Student: This site puts charges of both signs side by side. Its helices carry lysines and histidines close to a dense run of glutamates and aspartates, with only a few greasy side chains between them. A binder has to answer each charge without setting like against like. The target is the DUF6457 domain-containing protein from Rothia, and the starting binder is an antibody Fv.

Target: MTEKSPHDLELARQFLAQLADRLNLDPALIGQTMPHLLSMTKHVAHGVVRPAAPLAAFLVGYAAGQAPGQDADEQVEGVRAALEQVEILIDEYKERADG
Starting VH and VL: VH: QVQLQQSGADLVRPGASVKLSCTASGFTDDFIRIHWVKQRPEQGLEWIGRIELDDGDTKYAPKFQDKATLTADTSSNTAYLQLSSLTSEDTAVYYCGRGITQGSWGQGTTLTVSS VL: DIVMTQSQKLMSTSVGDRVSITCKASQIISDSLAWYQQKPGQSPKPLIYLASNRNTGVPDRFTGSGSGTDFTLTINNVQSDDLADYFCLQYRQYPFTFGAGTKLELK

A model of the two together, with the target as the first chain:
């Protein structure tokens, strides 16, 4: 597993800001949520299974987009609320007994 | 089998700090999330917070944000609960658990705060 | 914070009876409810998750029901071994919160 360098994270930030612009989204949204999203995807990949991580991020974005806030702060809060539900599900999922 | 081994009972004075431990064993992966719960006879059960041992990520109940500090030692698979500025209201049994709804729980650590 | 109310603090019953323990949430928590059993001198033992799913090793006589705000743990054919405190827990949102508990005693 390649470690994440400051250079890699800055490259990702720049790419995602351009992507946000192309999708007509405020770049502040990804800029303010990126650390929480990266933490959540790491927890999903390690605590559930690697393929679920990008799909969980999709569901978070989709859920937050269903009732978007009017400004960047409200939109960030919508994403944080959805991320919290992922963390809670991981709390439940990781503790399930198979045997 | 997953087992959680908690530190022994402690008697401390008001104003001090204490650090309780919870060591996980009997599992085969590195992703361990430990929850802490406080139990007082007349106040019931209270969720303090949880910690991810791998990266130290924490979530606290707001009531405990200024009282409790959760830390971890990944090399020993040990979670720690530090309680500061102890008062008689901190007298309780403290449990650690792997998970909140289905997982194993430790046997509890009795903390007594007395003059 | 979501307040979980167990209105029955103490319940007395007899072996073979059916008992129902209730738990009410101060807001909708969907199915994110668990039940715990705690026998004297022991750690809490998880019984039910997602309102109705029994954990491994929990006898069929323990049944969870409800959704939204009103939940019930039903113990059919009560055994002497069922003497314990029973707590509900919501885990719909942080902070997770417990009910105050219901003590079940046998006559």
């Amino acid at each position: 597993m390649t470690e994440k360098s400051p250079h890699d994270l800055e490259l990702a930030r720049q790419f995602l800001a351009q992507l946000a612009d192309r999708l007509n989204l405020d770049p502040a949204l990804i800029g303010q949520t990126m650390p929480h999203l990266l933490s959540m995807t790491k927890h999903v990949a390690h605590g559930v299974v690697r393929p679920a991580a990008p799909l969980a991020a999709f569901l978070v974005g989709y859920a937050a987009g269903q009732a978007p806030g009017q400004d960047a702060d409200e939109q960030v809060e919508g994403v944080r609320a959805a991320l919290e539900q992922v963390e809670i599900l991981i709390d439940e999922y990781k503790e399930r007994a198979d045997g | 089998q997953v087992q959680l081994q908690q530190s022994g009972a402690d008697l401390v004075r008001p104003g001090a700090s204490v650090k309780l431990s919870c060591t996980a064993s009997g599992f085969t992966d590195d992703f361990i999330r430990i929850h802490w719960v406080k139990q007082r006879p007349e106040q019931g059960l209270e969720w303090i917070g949880r910690i991810e041992l791998d990266d130290g990520d924490t979530k606290y109940a707001p009531k405990f944000q200024d009282k409790a500090t959760l830390t971890a030692d990944t090399s020993s698979n040990t979670a720690y609960l530090q309680l500061s500025s102890l008062t008689s209201e901190d007298t309780a049994v403290y449990y650690c658990g792997r998970g909140i709804t289905q997982g194993s729980w430790g046997q509890g650590t009795t903390l007594t705060v007395s003059s | 914070d979501i307040v979980m109310t167990q209105s029955q603090k103490l319940m007395s019953t007899s072996v073979g009876d059916r008992v129902s323990i209730t738990c009410k949430a101060s807001q909708i928590i969907s199915d994110s409810l668990a039940w715990y059993q705690q026998k004297p001198g022991q750690s809490p033992k998880p019984l039910i998750y997602l309102a109705s799913n029994r954990n491994t090793g929990v006898p069929d006589r323990f049944t969870g029901s409800g959704s939204g705000t009103d939940f019930t743990l039903t113990i059919n054919n009560v055994q002497s071994d069922d003497l314990a405190d029973y707590f509900c827990l919501q885990y719909r949102q942080y902070p997770f919160t417990f009910g105050a508990g219901t003590k079940l005693e046998l006559k």

What holds the starting design in place?

Tutor: Residues are numbered straight along each chain. Everything here is computed, not measured: a structure prediction model supplies the poses, and its interface score is the basis for judging each sequence change. In the starting model, VH Asp29 and Asp55 form salt bridges with the target's Lys94 and Lys42, while VH Arg33 and Arg50 pair with its Glu87 and VH Lys59 with its Glu84. VH Phe31 sits among His43, His46, Gly47, Ile90 and Lys94. The VH CDR3 runs along Glu95, and VL CDR3 covers Glu84, Ile88 and Glu92. This is the first template.

Student: Take VL Tyr94, in CDR3. What does Y94H do?

Tutor: It comes out level by the score, so the template stays. Tyr94 rests against the target's Glu84 and Ile88. His94 keeps both contacts and adds hydrogen bonds to Glu84, but VH Lys59 loses its salt bridge with that same glutamate. The gain and the loss may roughly cancel.

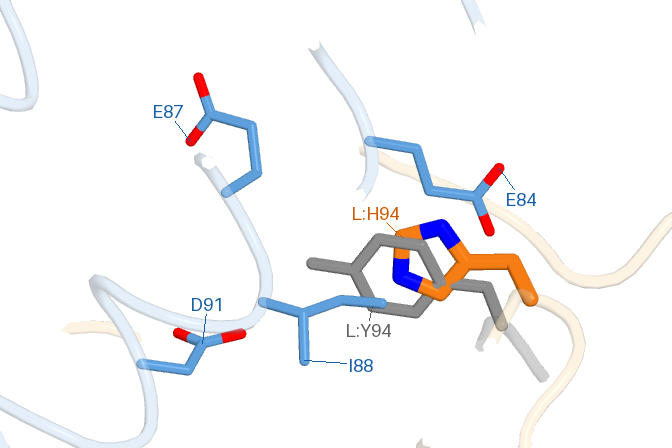
VL Y94H near target residues Glu84, Glu87, Ile88 and Asp91, with the old side chain gray, the new one orange and the target blue. Throughout, dashed lines are the polar contacts of just the one model drawn; some don't hold up in repeat predictions, and the text doesn't count them.

Student: And VH F31W, in CDR1?

Tutor: Neither superior nor inferior by the score; Phe31 remains. Trp31 still lies against the target's His43, Ile90 and Lys94, but gives up His46 and Gly47. Around it, VH Arg33 and Asp55 both lose hydrogen bonds to His43, while VH Asp30 gains one to His46. One large aromatic replaces another, which probably explains why so little changes.

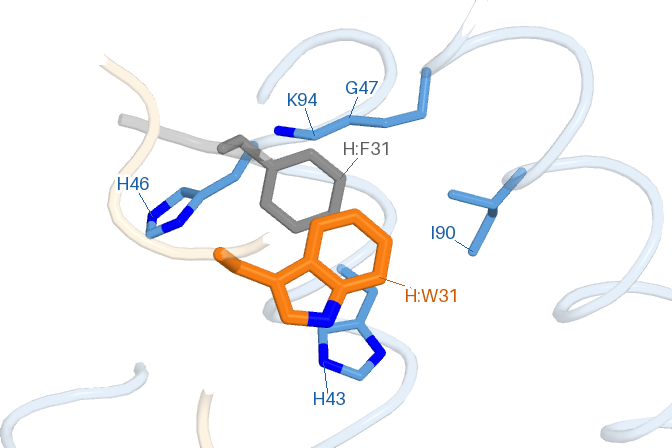
VH F31W beside target residues His43, His46, Gly47, Ile90 and Lys94.

Student: Next is a pair in VH: D54W in CDR2 with Q102R in CDR3.

Tutor: This design is superior by the score and becomes the template. Asp54 only grazes the target's Lys42 and His46, whereas Trp54 lies against both. Arg102 keeps the backbone hydrogen bond to Glu95 and the contact with that residue, loses Arg96, and reaches the backbone of Gly99. Broad aromatic cover over Lys42 and His46 is a likely benefit, but the two mutations arrive together, so neither can claim the result yet.

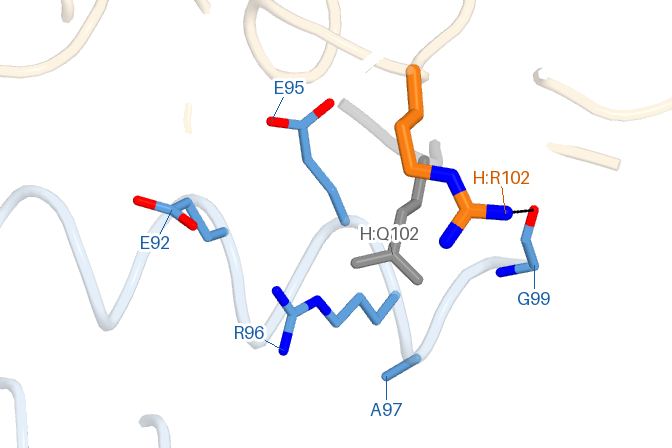
VH Q102R near target residues Glu92, Glu95, Arg96, Ala97 and Gly99.

Student: What if VH F31R is combined with VL Y94L?

Tutor: Inferior by the score, so both are dropped. Arg31 keeps only His46 of Phe31's side-chain contacts, plus a backbone hydrogen bond to the target's Lys94. VH Asp29 loses its salt bridge with Lys94, though VH Glu52 picks one up. On the light chain, Leu94 holds on to Glu84 but loses Ile88. A positive arginine is probably a poor neighbor for Lys94, but the pair doesn't show which mutation costs more.

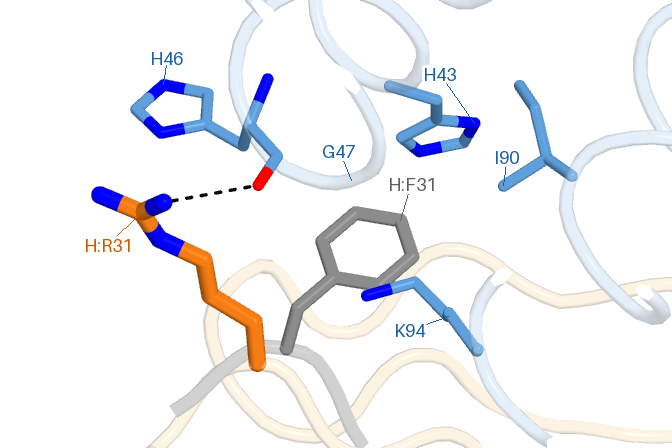
VH F31R beside target residues His43, His46, Gly47, Ile90 and Lys94.

Student: VH Arg33, also in CDR1, has a salt bridge to lose. How does R33Y fare?

Tutor: It is superior by the score, and Tyr33 joins the template. Arg33 had paired with the target's Glu87 and hydrogen-bonded to His43. Tyr33 gives up that charge pairing but keeps a hydrogen bond to Glu87, and it now lies against Ile90 and Asp91. Tyrosine can offer a greasy ring and a polar hydroxyl at once, which plausibly suits a spot where Ile90 sits among acids. VH Arg98 also gains contacts with Lys94, including a hydrogen bond to its backbone.

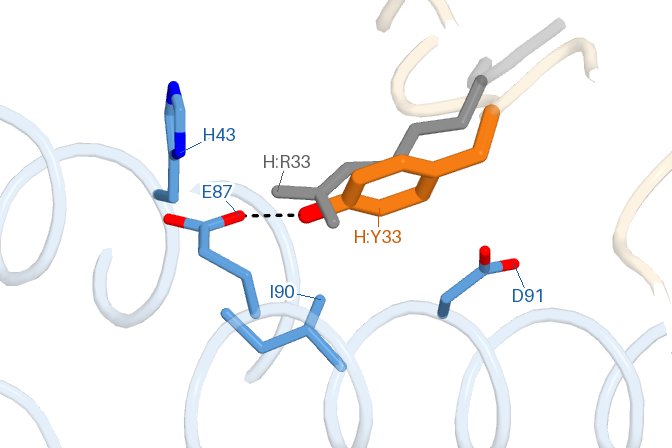
VH R33Y among target residues His43, Glu87, Ile90 and Asp91.

Student: Now three CDR3 mutations together: VH G99E and I100W, with VL Y91Q.

Tutor: Far inferior by the score; none is kept. In the template, Gly99 skims the target's Asp91 and Glu95, Ile100 makes a backbone hydrogen bond to Glu95, and VL Tyr91 rests against Glu92. With all three changed, the model finds no placement it trusts, so there are no new contacts to read. A glutamate at 99 would put negative charge beside two acids, a plausible part of the trouble, but the trio can't be pulled apart.

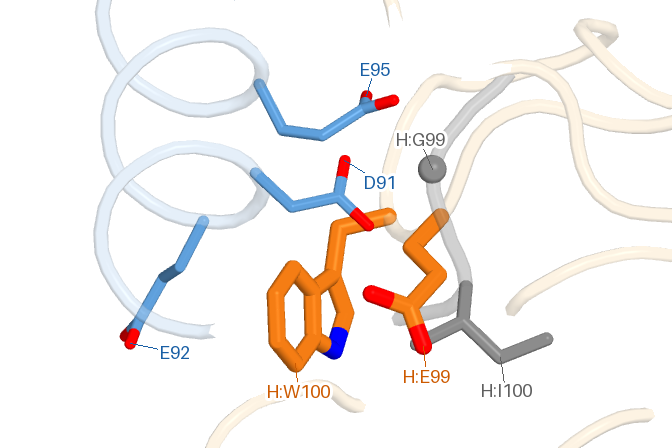
VH G99E and I100W near target residues Asp91, Glu92 and Glu95.

Student: Two smaller changes in VH: T58S in CDR2 and G103H in CDR3?

Tutor: The score puts this design level with the template, which doesn't change. Residue 58 has no lasting target contact as either threonine or serine. Gly103 makes a backbone hydrogen bond to the target's Glu95; His103 makes one from its side chain to Glu95's backbone and also touches Glu95 and Asp98. The extra contacts bring no predicted gain here.

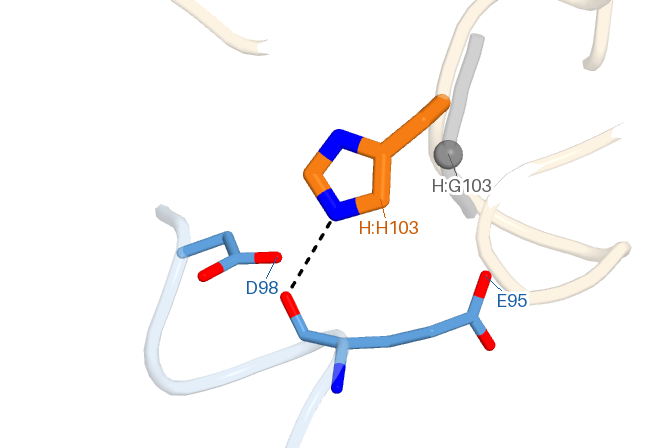
VH G103H beside target residues Glu95 and Asp98.

Student: What about replacing two positive charges in VH CDR2, R50Y with K59Y?

Tutor: Far inferior by the score, and the template keeps both charges. Before the change, Lys59 forms a salt bridge with the target's Glu84, while Arg50 now only brushes Glu87. Afterwards the predicted pose can't be relied on. Tyrosine is neutral and can't replace a positive charge beside these glutamates, which is a reasonable inference for the pair, though not for either residue alone.

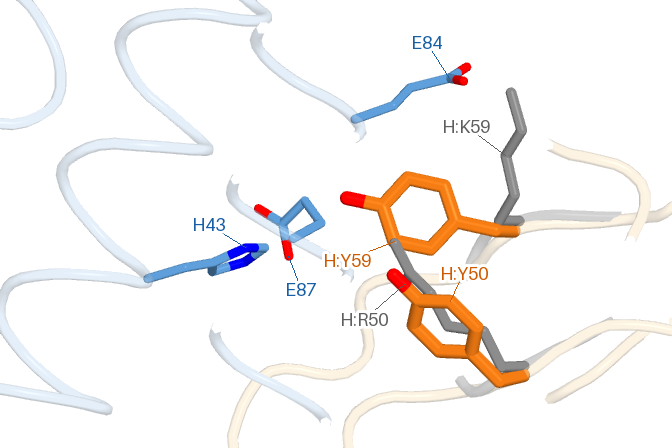
VH R50Y and K59Y, laid onto the earlier design's pose, near target residues His43, Glu84 and Glu87.

Student: Could VH Trp54 simply go back, as W54D?

Tutor: That is inferior by the score, so Trp54 stays. It lies against the target's Lys42 and His46 and hydrogen-bonds to His46; Asp54 has no lasting contact. VH Asp30 also loses its hydrogen bond to His46, and VH Tyr33 its contact with Ile90. Because this mutation stands alone, it supports tryptophan itself as a contributor to the earlier gain. The small aspartate probably can't cover the same surface.

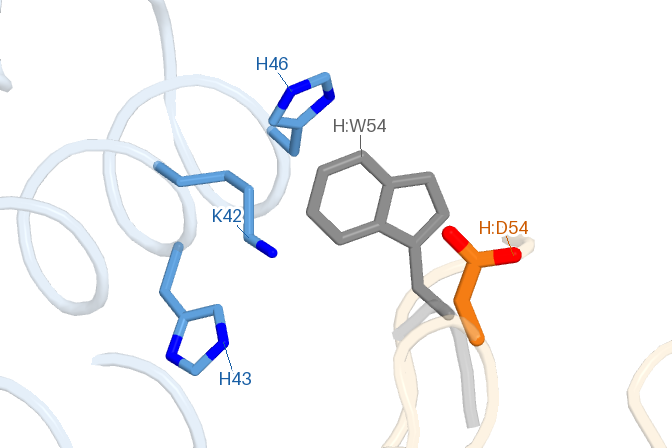
VH W54D beside target residues Lys42, His43 and His46.

Student: Here is another trio: VH D29E and G99N, with VL Y94W.

Tutor: It is far inferior by the score, and nothing carries forward. Glu29 preserves the salt bridge with the target's Lys94. Asn99 gains hydrogen bonds to Asp91 and contact with Glu95. VL Trp94 touches Glu84 and Glu87 but loses Ile88. Elsewhere, VH Asp30 and Trp54 lose their hydrogen bonds to His46. These contacts don't account for so large a drop, and the blame can't be assigned.

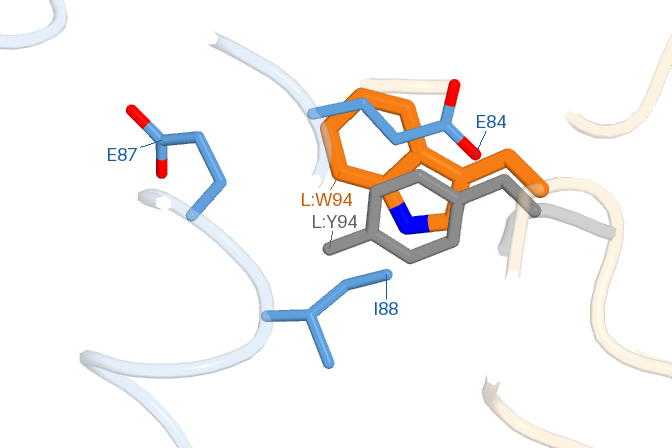
VL Y94W near target residues Glu84, Glu87 and Ile88.

Student: VH R98Y, in CDR3, is a single change. Does it hold up?

Tutor: No, it is inferior by the score, and Arg98 remains. In the template, Arg98 forms a salt bridge with the target's Asp98, hydrogen-bonds to Lys94's backbone and rests against Lys94. Tyr98 retains the backbone hydrogen bond and makes a new one to Asp98, but the salt bridge is gone. Losing a positive charge opposite an aspartate is the likely cost.

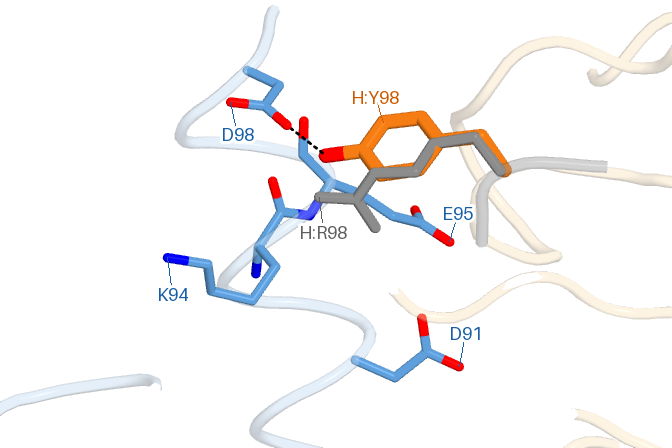
VH R98Y near target residues Asp91, Lys94, Glu95 and Asp98.

Student: Suppose T58S and G103H return with a CDR2 partner, giving VH E52N/T58S/G103H.

Tutor: This one is superior by the score, and all three enter the template. His103 again touches the target's Glu95 and Asp98, and Ser58 again has no lasting contact. Glu52 had none either; Asn52 just reaches His43, and Trp54 now rests against His43 too. Since T58S/G103H was level on this same template, the difference points to E52N, alone or in concert with the others. The contacts are too faint to say why.

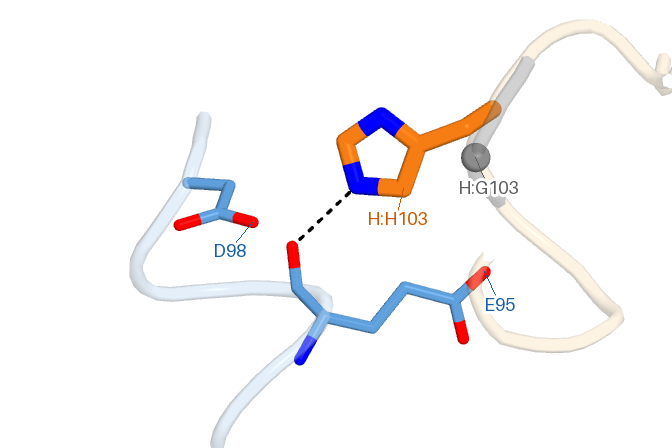
VH G103H, one of three mutations in this design, beside target residues Glu95 and Asp98.

Student: Arginine held position 33 at the start. Would Y33R be tolerated now?

Tutor: It is far inferior by the score, so Tyr33 stays. Tyr33 hydrogen-bonds to the target's Glu87 and lies against Ile90 and Asp91. With Arg33 the model no longer commits to a pose, so the old salt bridge can't be assumed to return. This agrees with the earlier gain from R33Y, but the contacts don't explain why the penalty is so large.

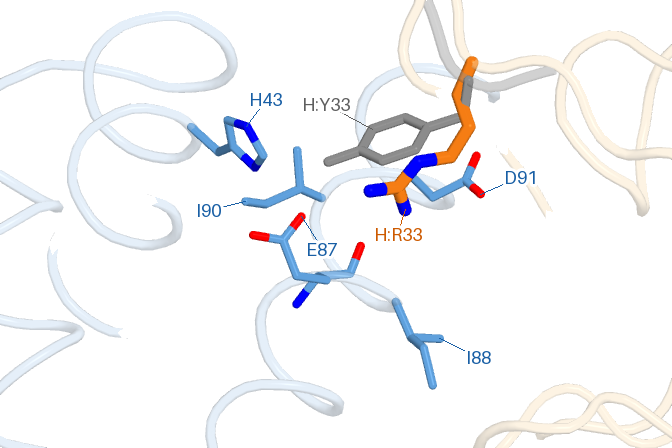
VH Y33R, laid onto the earlier design's pose, near target residues His43, Glu87, Ile88, Ile90 and Asp91.

Student: And VH D55Y in CDR2, paired with VL R92T in CDR3?

Tutor: Far inferior by the score; the template is unchanged. Asp55 forms a salt bridge with the target's Lys42 and a hydrogen bond to His43. VL Arg92 hydrogen-bonds to Gln85 through both backbone and side chain. With both replaced, no trustworthy pose emerges. Removing the negative charge that answers Lys42 is a plausible cause, but R92T could share the blame.

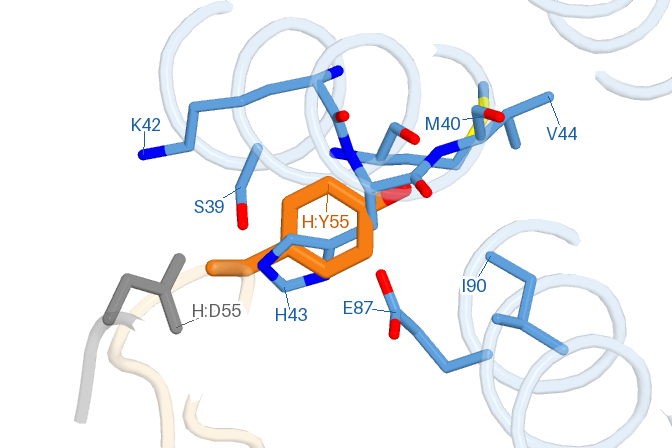
VH D55Y, laid onto the earlier design's pose, near target residues Ser39, Met40, Lys42, His43, Val44, Glu87 and Ile90.

Student: Three VH mutations now: Y33W, W54D and H103G.

Tutor: By the score, this design is far inferior, and all three are set aside. Trp33 rests against the target's His43, Ile90 and Asp91 but lacks Tyr33's hydrogen bond to Glu87. Asp54 merely skims Lys42, having lost His43 and His46. Gly103 returns to a backbone hydrogen bond with Glu95. Arg50 does gain a salt bridge with Glu87, yet Phe31 loses Ile90 and Lys94. W54D was already inferior alone, so it probably contributes; the other shares are unknown.

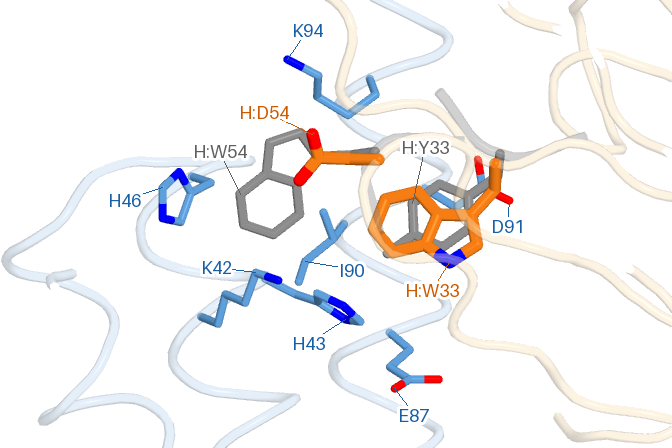
VH Y33W and W54D among target residues Lys42, His43, His46, Glu87, Ile90, Asp91 and Lys94.

Student: With so many acids nearby, what does VL Y94R do?

Tutor: It is inferior by the score, and Tyr94 is retained. Arg94 does form a salt bridge with the target's Glu84, but VH Lys59 loses its own with that residue, and the contact with Ile88 disappears. VH Arg50 gains a salt bridge with Glu87, while VH Tyr33 loses Ile90. The new charge seems largely to replace one already in place, at the expense of greasy contact.

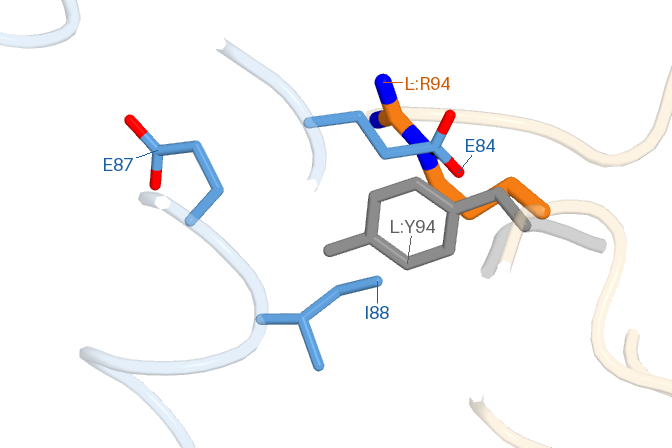
VL Y94R beside target residues Glu84, Glu87 and Ile88.

Student: How about VH D57Y in CDR2 with G99Y and I100V in CDR3?

Tutor: The trio is inferior by the score and isn't adopted. Asp57 touches the target's His43 but sits near Glu87, a like charge. Tyr57 removes that clash of charge and touches Ser39, His43 and Glu87. Tyr99 gains Asp91 and a backbone hydrogen bond to Glu95, and Val100 keeps Ile100's. However, VH Arg102 loses its contacts with Glu95, and Thr101 loses one hydrogen bond there. Bulk at 99 may disturb the loop, but that remains a guess.

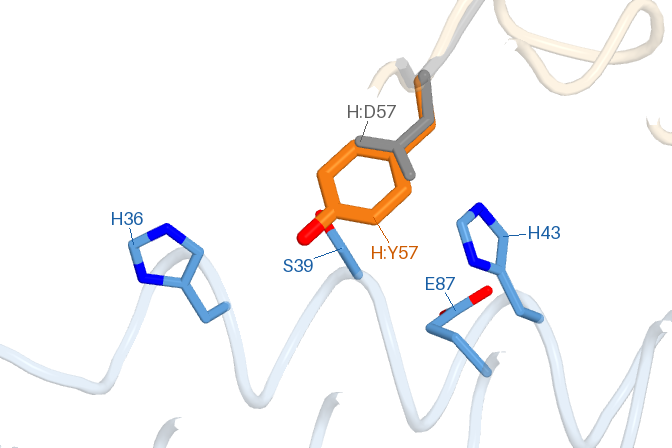
VH D57Y near target residues His36, Ser39, His43 and Glu87.

Student: Finally for the light chain, VL Y91R in CDR3?

Tutor: It is level by the score, so Tyr91 stays. Tyr91 rests against the target's Glu92. Arg91 keeps that contact, adds salt bridges with Asp91 and Glu95, and hydrogen-bonds to Ile88's backbone. Positive charge suits these acids, yet the added contacts bring no predicted advantage.

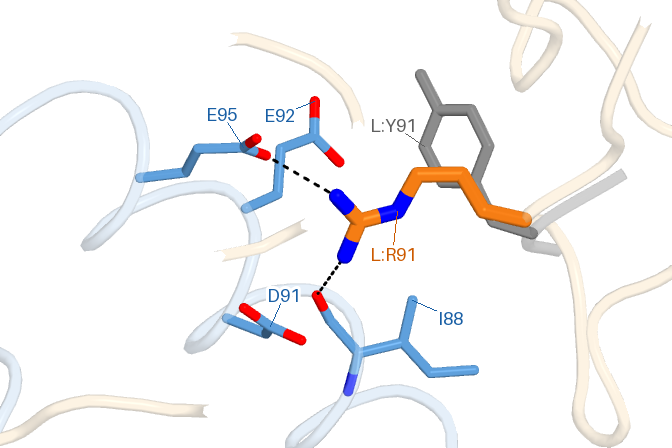
VL Y91R near target residues Ile88, Asp91, Glu92 and Glu95.

Student: Which design stands at the end, and what does it teach?

Tutor: The best is the one formed by E52N/T58S/G103H. Relative to the start it carries VH R33Y, E52N, D54W, T58S, Q102R and G103H, with VL untouched. It is far superior to the start by the score, though its predicted interface is only moderately confident, and whether it really binds is unknown.

Final VH and VL: VH: QVQLQQSGADLVRPGASVKLSCTASGFTDDFIYIHWVKQRPEQGLEWIGRINLWDGDSKYAPKFQDKATLTADTSSNTAYLQLSSLTSEDTAVYYCGRGITRHSWGQGTTLTVSS VL: DIVMTQSQKLMSTSVGDRVSITCKASQIISDSLAWYQQKPGQSPKPLIYLASNRNTGVPDRFTGSGSGTDFTLTINNVQSDDLADYFCLQYRQYPFTFGAGTKLELK

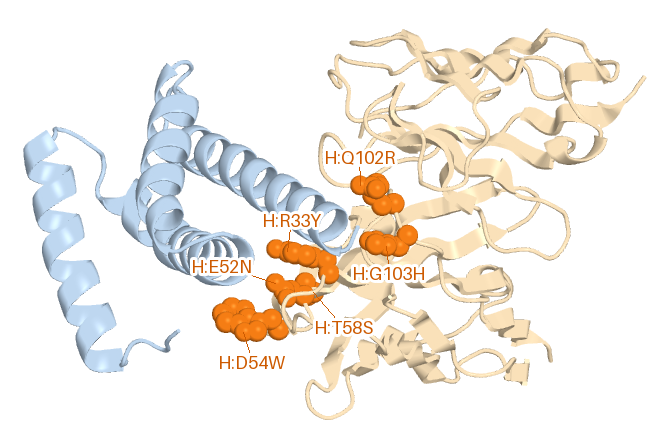
The whole final complex, with the target pale blue, the binder pale orange and the side chains that differ from the start shown as orange spheres.

Student: So what does this target want from a binder?

Tutor: The predictions favor aromatic side chains where the histidines and Ile90 lie. At VH 33, tyrosine beats arginine in both directions, combining contact with Ile90 and a hydrogen bond to Glu87. At VH 54, tryptophan covers Lys42 and His46, and aspartate is inferior. At VH 31, phenylalanine and tryptophan are level, while arginine appears only in an inferior pair.

Charges should be matched to their partners. Arg98 in VH answers the target's Asp98, and tyrosine doesn't replace it. Keeping VH Asp55 opposite Lys42, and VH Arg50 and Lys59 near Glu87 and Glu84, is the cautious choice, though those positions were only changed in combinations. At VL 94, tyrosine or histidine keeps Ile88 in contact; arginine, leucine and tryptophan all lose it in inferior designs, two of them combined with other mutations. VL 91 accepts tyrosine or arginine equally.

Some credit stays open. Q102R was never tested apart from D54W, and E52N helps only in company. Substitutions at VH Gly99 always came with others, and every such design was inferior, so leaving that glycine alone is prudent rather than proven. Above all, avoid counting contacts as if each were a gain: a new salt bridge to an acid that already has a partner may add nothing.